The target was a carrier domain-containing protein from Streptomyces: MEAQEEIERWVLSVCEKIGLRAADVNADFFEAGGNSLAAMKIISQAEETFGEDALPPDDLFSRSTVREIAACILANSGRAPVTSES

The starting antibody Fv, with heavy (HC) and light (LC) chains each numbered sequentially, was: VH: QVQLVQSGAEVKKPGASVKVSCRASGYTSTRYGISWVRQAPGQGLEWMGWISLYNGNTDYSQKLQGRVTMTTDTSTNTVYMELRTLQSDDTAVYYCARFIIFFDDIPFFYMSGVWGQGTTVTVSS VL: DVVMTQSPLSLPVTLGQPASISCRSSQSLVHLDGKNRLNWFQQGPGQSPRRLIYKASLRSSGVPDRFSGSGSGTDFTLKISRVEAEDVGVYYCMQDVQLPFTFGGGTKVEIK

Here is the predicted structure of the unmutated complex.
């Protein structure tokens, strides 16, 4: 299983948990209903799972599809996840 | 990597003002702000206030309201903290520290691990 | 203002042994994002504070895994699993859930 695809599924899972309408990896976080609070939640979850600065706010704002978020997290992951997802 | 470099030590007399600078380098995203924290000799840490690099908004601690002003110079990516009407109990090391801002209409922020080296301000007669 | 209370104020430790520092807040540190906004800093003599832990349990980059944070709501703990000589200094907890941000009074960790 590719690391990119694994992170994409993780992003979709987080979106669902926070109540966003993200149907697939082409979904845009903000078009799906993301706001400042949702952004804060996904950034915090990303740091918990993938480490500090895994999903910088500037990158989320400018590259906000599920695929792009997952690519950002993959590129910024400097260590194995230290916590598990639900 | 982001670095915060502060101006040098200052010696002041009571009643004077001091203006400390903090220049960010290495990363210039506008989604950050600068907090100021001070530490009197042998004492703990005291938060003074913050300024957004995104829009220049400020909040100051109630204790210092009216005596502190924070400003930015976006051309040099520098934040200034000015403390007026200095008294001897303002003697401290003054730190700038980065905090993160998510959006400008609903600012969610927290302190990052990026701190300046500190600026010693001594207020003596 | 949120009052942050640390204990103990002084903590003599033996190299290689565990150490634990407590921090209690006067009100809940749970933020709108569901995270506890509690930070732990270490400050060596003449040094800037260095953040060890943020959001109660996340390690800052470059912080050894012998440091861990736990707790929620109003009660928080910093643990050092095996104390090393470089771990001496003053440890501060700090809340960034609401303004003004406030720090605990500090815990001085020293080798006995």
């Amino acid at each position: 299983m590719e690391a990119q695809e694994e992170i994409e599924r993780w992003v979709l899972s987080v979106c669902e948990k926070i109540g966003l309408r993200a149907a697939d990896v082409n979904a845009d976080f903000f078009e799906a209903g993301g706001n400042s609070l949702a952004a804060m939640k996904i950034i915090s979850q990303a740091e918990e799972t993938f480490g500090e600065d895994a999903l910088p706010p500037d990158d989320l704002f400018s590259r906000s599809t599920v695929r792009e978020i997952a690519a950002c997290i993959l590129a910024n992951s400097g260590r194995a996840p230290v916590t598990s997802e639900s | 990597q982001v670095q915060l470099v502060q101006s040098g030590a200052e010696v002041k007399k009571p009643g004077a003002s001091v203006k400390v600078s903090c220049r960010a380098s290495g990363y210039t995203s506008t989604r950050y702000g600068i907090s100021w924290v001070r530490q009197a000799p042998g004492q703990g840490l005291e938060w003074m206030g913050w300024i957004s690099l995104y829009n220049g908004n400020t909040d100051y601690s109630q204790k210092l309201q009216g005596r502190v002003t924070m400003t930015t110079d976006t051309s040099t990516n520098t934040v200034y903290m000015e403390l007026r009407t200095l008294q001897s109990d303002d003697t401290a090391v003054y730190y700038c520290a980065r905090f993160i801002i998510f959006f400008d209409d609903i600012p969610f922020f927290y302190m990052s691990g990026v701190w300046g080296q500190g600026t010693t301000v001594t207020v003596s007669s | 203002d949120v009052v942050m209370t640390q204990s103990p104020l002084s903590l003599p430790v033996t190299l290689g042994q565990p150490a634990s520092i407590s921090c209690r807040s006067s009100q809940s540190l749970v933020h709108l994002d569901g995270k506890n906004r509690l930070n732990w800093f270490q400050q060596g003599p003449g040094q800037s504070p260095r953040r060890l832990i943020y959001k109660a349990s996340l390690r800052s980059s470059g912080v050894p895994d012998r440091f861990s944070g736990s707790g929620s709501g109003t009660d928080f703990t910093l643990k050092i699993s095996r104390v090393e000589a470089e771990d001496v200094g003053v440890y501060y907890c700090m809340q960034d859930v609401q303004l003004p941000f406030t720090f605990g009074g500090g815990t001085k960790v020293e080798i006995k």

Every structure and every effect on binding here was a computer prediction, not a measurement.

## Design 1

Together, HC F103S, HC D105S and LC L32Q appeared to impair predicted binding relative to the starting design, which remained our reference. HC F103 had rested against target S36 and F61, while the other two residues only brushed the target. Serine removed that aromatic surface, but with three changes and no reliable pose, we could not single out a cause.

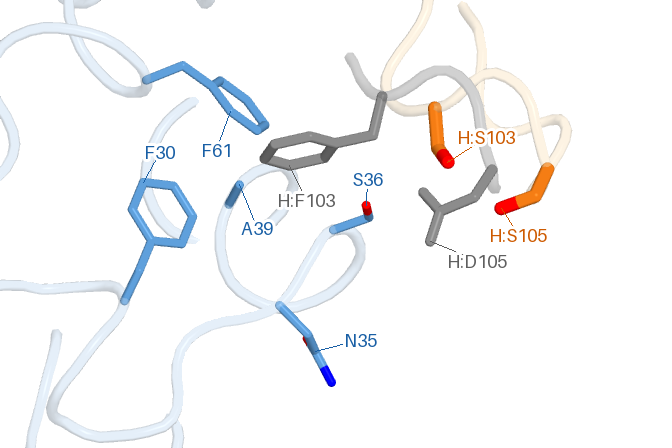
HC F103S and D105S near target S36 and F61, with old side chains gray, new ones orange and target residues blue. In every panel, a dashed line is a polar contact in that particular model; some don't hold up in repeat predictions, and the text doesn't count them.

## Design 2

Next came HC D105L with LC H31T, and predicted binding worsened. HC D105 had only grazed target S36, whereas LC H31 had leaned on target M40. The shorter threonine may have left that methionine less covered, though the variant could not be placed with confidence.

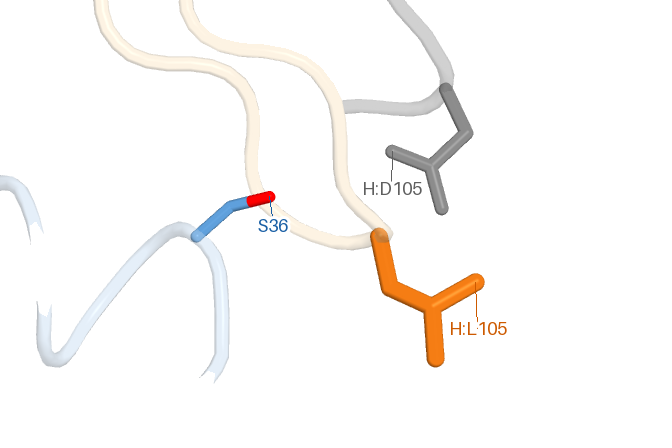
HC D105L near target S36, with the variant laid onto the earlier pose.

## Design 3

Carrying HC R31F, HC F102L and LC R37Y, the binder was predicted to bind better, and it became the reference.

At HC 31, arginine had contacted only target F61; phenylalanine reached P57 and D58 too. At HC 102, leucine kept target M40 and P57 while trading I43 for A39. LC 37 still just skimmed M40. Elsewhere, HC Y110 gained contact with M40, while HC I100 and F103 lost their packing. A phenyl ring plausibly suited the nonpolar proline and phenylalanine better than a charged group did, but the three changes shared the credit.

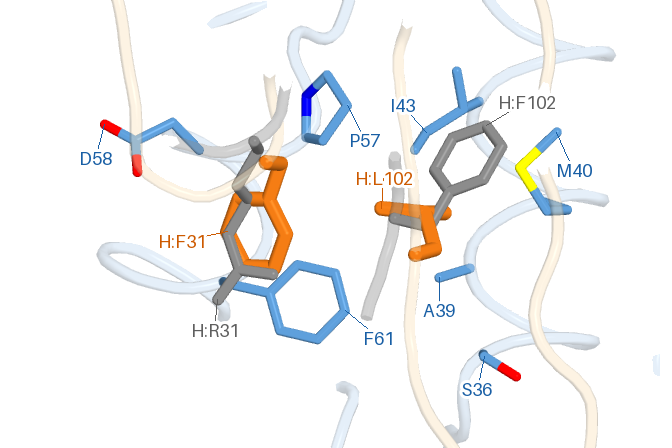
HC F102L and R31F among target A39, M40, P57, D58 and F61.

## Design 4

It seemed that HC L102F with HC F108R was strongly unfavorable to predicted binding, and no dependable pose emerged. The starting design had accommodated phenylalanine at HC 102, so suspicion fell more on HC 108. There, a charge replaced a ring that had covered the greasy target residues L37 and M40.

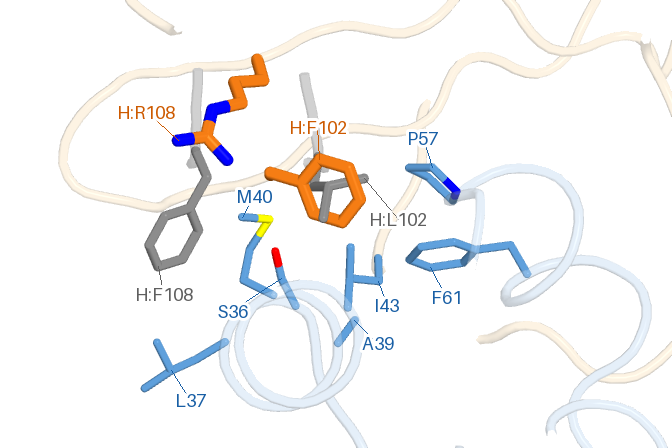
HC L102F and F108R near target L37, A39, M40 and P57.

## Design 5

HC R98H appeared to weaken modelled binding. Arginine had lightly touched target D53; histidine brushed D58 instead, and the pose shifted. HC S29, I100 and L102 gained contacts with target F61, but HC F31 lost P57 and D58, and HC L102 lost M40. Perhaps the arginine had helped hold the loops in position.

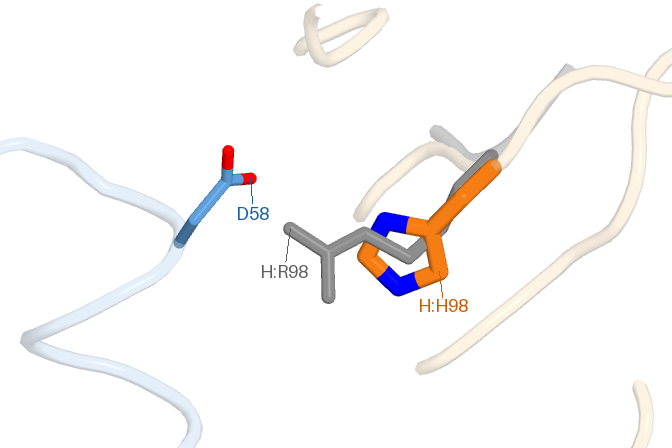
HC R98H near target D58, with the old binder laid onto the new pose.

## Design 6

Here the change was LC S61K, and predicted binding held about level, so we kept serine. The backbone hydrogen bond to target E52 survived, while the serine's other hydrogen bond gave way to lysine packing. Notice that placing a positive charge beside a glutamate did not produce a salt bridge.

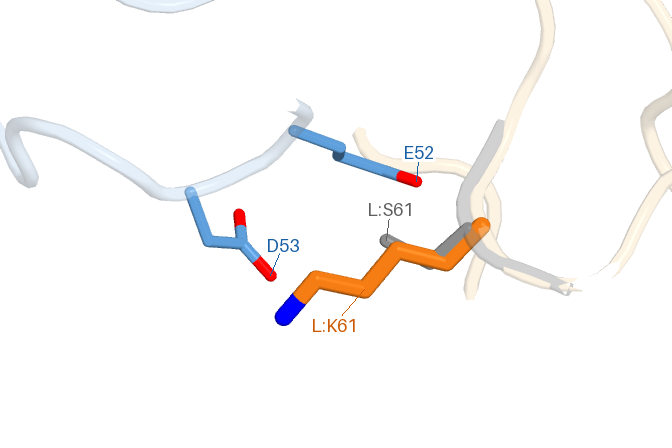
LC S61K beside target E52 and D53.

## Design 7

With HC F31Y and LC Y54D, the binder was predicted to bind worse than the reference, and it took a different pose. HC Y31 contacted target F30 and F61, giving up P57 and D58. LC Y54 had packed against and hydrogen-bonded to target E47; the aspartate instead sat near target D53. Repulsion between those acids may have contributed.

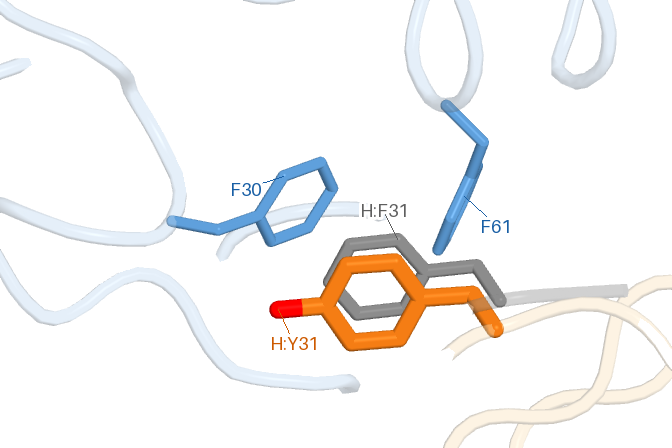
HC F31Y near target F30 and F61, with the old binder laid onto the new pose.

## Design 8

The combination of HC L102N, LC Y37V and LC Y54D seemed highly unfavorable to computed binding, leaving the pose uncertain. Polar asparagine replaced a leucine that had nestled against target A39, M40 and P57, and LC 54 again lost the ring that met target E47. Either could have hurt, as could shrinking LC Y37, despite its faint contact with M40.

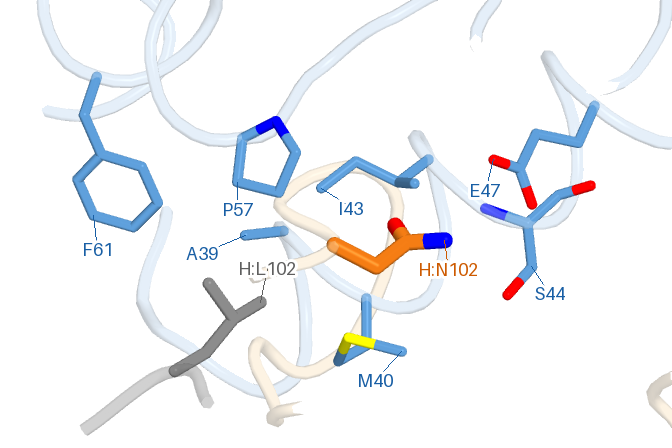
HC L102N near target A39, M40 and P57, with the variant laid onto the earlier pose.

## Design 9

HC F103L, HC F108V and LC K35T together appeared to reduce predicted binding. HC 103 lost its marginal touch on target S36. Valine at HC 108 kept target M40 but no longer reached L37. LC 35 gave up its salt bridge to target E48 and merely grazed S44. The smaller side chains probably fell short of their partners.

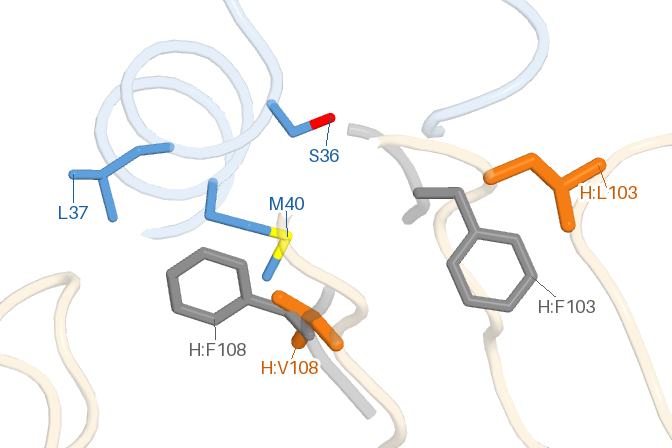
HC F108V and F103L near target S36, L37 and M40.

## Design 10

For HC Y110L, LC Y54E and LC S60I, the prediction was much weaker binding, without a trustworthy pose. HC Y110 had lain against target M40, and LC S60 had only brushed target E52. Once more, an acid replaced the LC tyrosine that had bonded to target E47, a likely mismatch, although never tested alone.

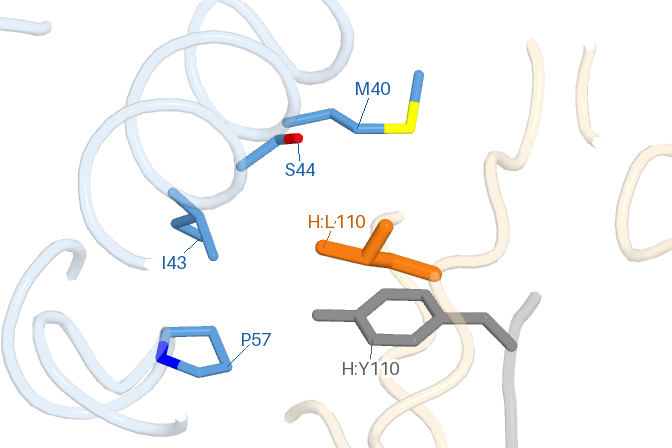
HC Y110L near target M40, I43 and P57.

## Design 11

Carrying HC Y27H, HC Y110F and LC S60R, the binder was expected to bind far worse, and its placement was unresolved. HC Y27 and LC S60 had made only glancing contacts, with target D58 and E52 respectively. HC 110 kept a ring that could have covered target M40, so the old contacts offered little explanation.

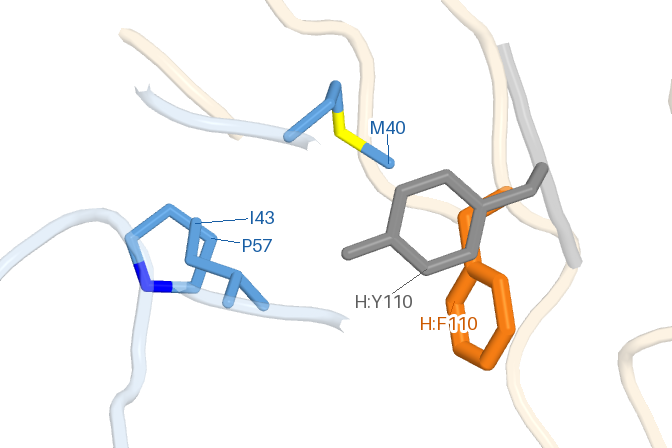
HC Y110F near target M40, I43 and P57, with the variant laid onto the earlier pose.

## Design 12

It seemed that HC Y32I, LC S60H and LC S61K were jointly very damaging to predicted binding, with no credible pose. HC Y32 had skimmed target P56 and P57, and both LC serines had sat by target E52. Because LC S61K alone had been tolerated, the other two changes, or the combination, were the likelier cause.

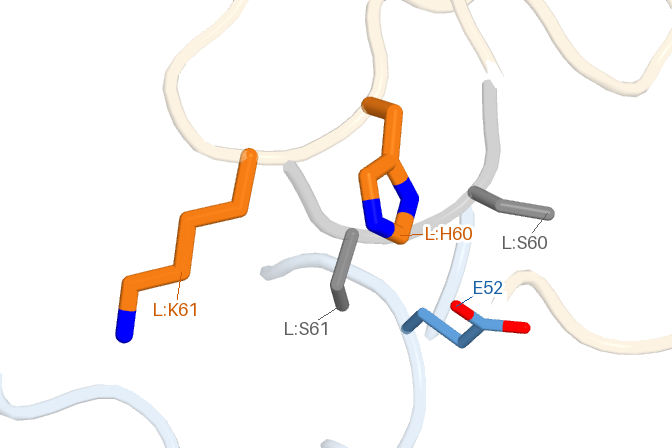
LC S61K and S60H beside target E52.

## Design 13

LC K35R appeared to improve predicted binding, and it joined the reference. Lysine had formed a salt bridge with target E48; arginine kept it and also packed against target S44. Its longer side chain and flat, charged tip presumably let it serve both neighbors on that helix.

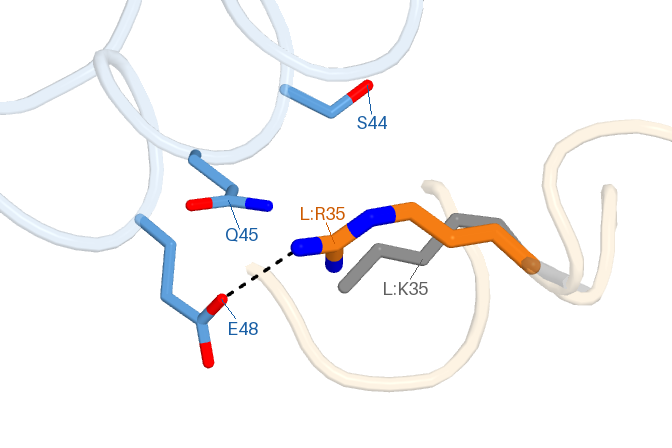
LC K35R with target S44, Q45 and E48.

## Design 14

Then came LC L32W, and computed binding fell sharply. Leucine had scarcely touched target L37, and the variant had no reliable pose. Tryptophan may have crowded the interface or disturbed its own loop, but so light a contact could not tell us.

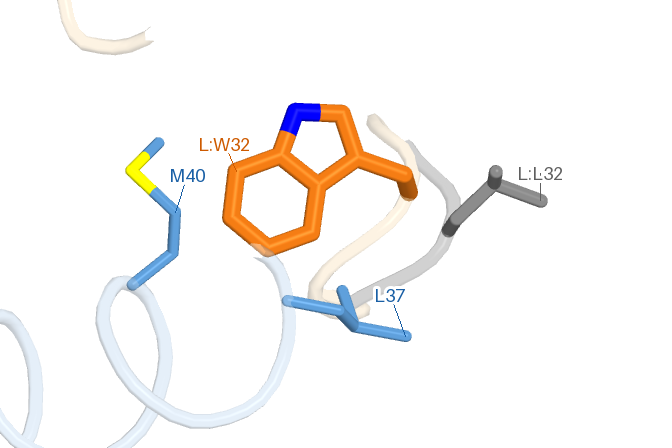
LC L32W near target L37 and M40.

## Design 15

Carrying HC D104G and HC I106Y, the binder was predicted to bind better, and both changes were kept. HC D104 had packed against target N35 and S36 and hydrogen-bonded to the S36 backbone; glycine only grazed S36. HC 106 retained its own backbone hydrogen bond to S36, while the new tyrosine spread over target N35 and L37. Glycine may have given the loop freedom to seat that ring, but neither change was tested separately.

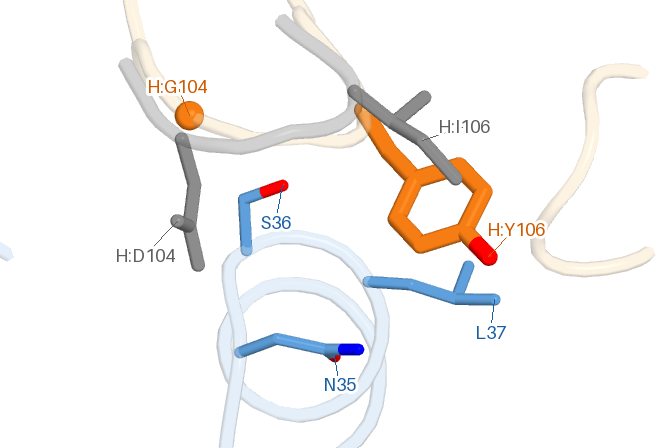
HC I106Y and D104G beside target N35, S36 and L37.

## What the predictions favored

That design was the best overall, with a confident modelled interface and far better predicted binding than the start. It carried HC R31F, F102L, D104G and I106Y, plus LC K35R and R37Y: VH: QVQLVQSGAEVKKPGASVKVSCRASGYTSTFYGISWVRQAPGQGLEWMGWISLYNGNTDYSQKLQGRVTMTTDTSTNTVYMELRTLQSDDTAVYYCARFIILFGDYPFFYMSGVWGQGTTVTVSS VL: DVVMTQSPLSLPVTLGQPASISCRSSQSLVHLDGRNYLNWFQQGPGQSPRRLIYKASLRSSGVPDRFSGSGSGTDFTLKISRVEAEDVGVYYCMQDVQLPFTFGGGTKVEIK

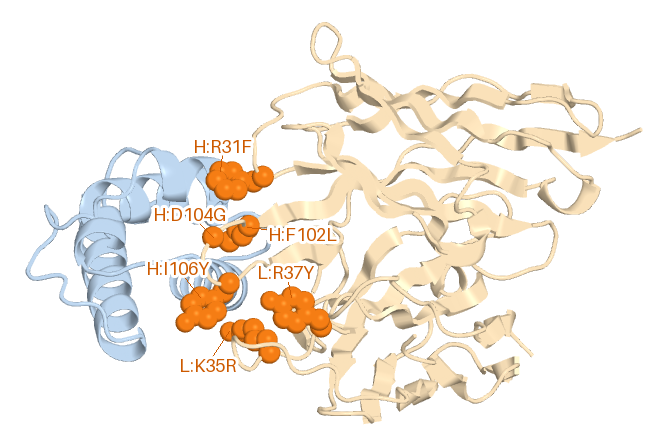
The final complex, with target pale blue, binder pale orange and side chains differing from the start as orange spheres.

So what did this target want? The predictions favored nonpolar cover from the HC: phenylalanine at 31 over target P57 and F61, leucine at 102 against A39, M40, P57 and F61, and aromatics at 106, 108 and 110 around L37 and M40. HC S29 added a hydrogen bond to target D58.

From the LC, they favored partners for the target's glutamates: arginine at 35 for E48, arginine at 51 and the backbone at 61 for E52, and tyrosine at 54 for E47. LC K55 and L58 supplied packing against target S44 and E48.

They disfavored designs with acids at LC 54, polar or charged residues at HC 102 or 108, or smaller side chains at HC 108 and LC 35, though those changes always came in groups. Tested alone, HC R98H and LC L32W each lowered predicted binding, a reminder that residues with only a faint target contact were not necessarily free to change.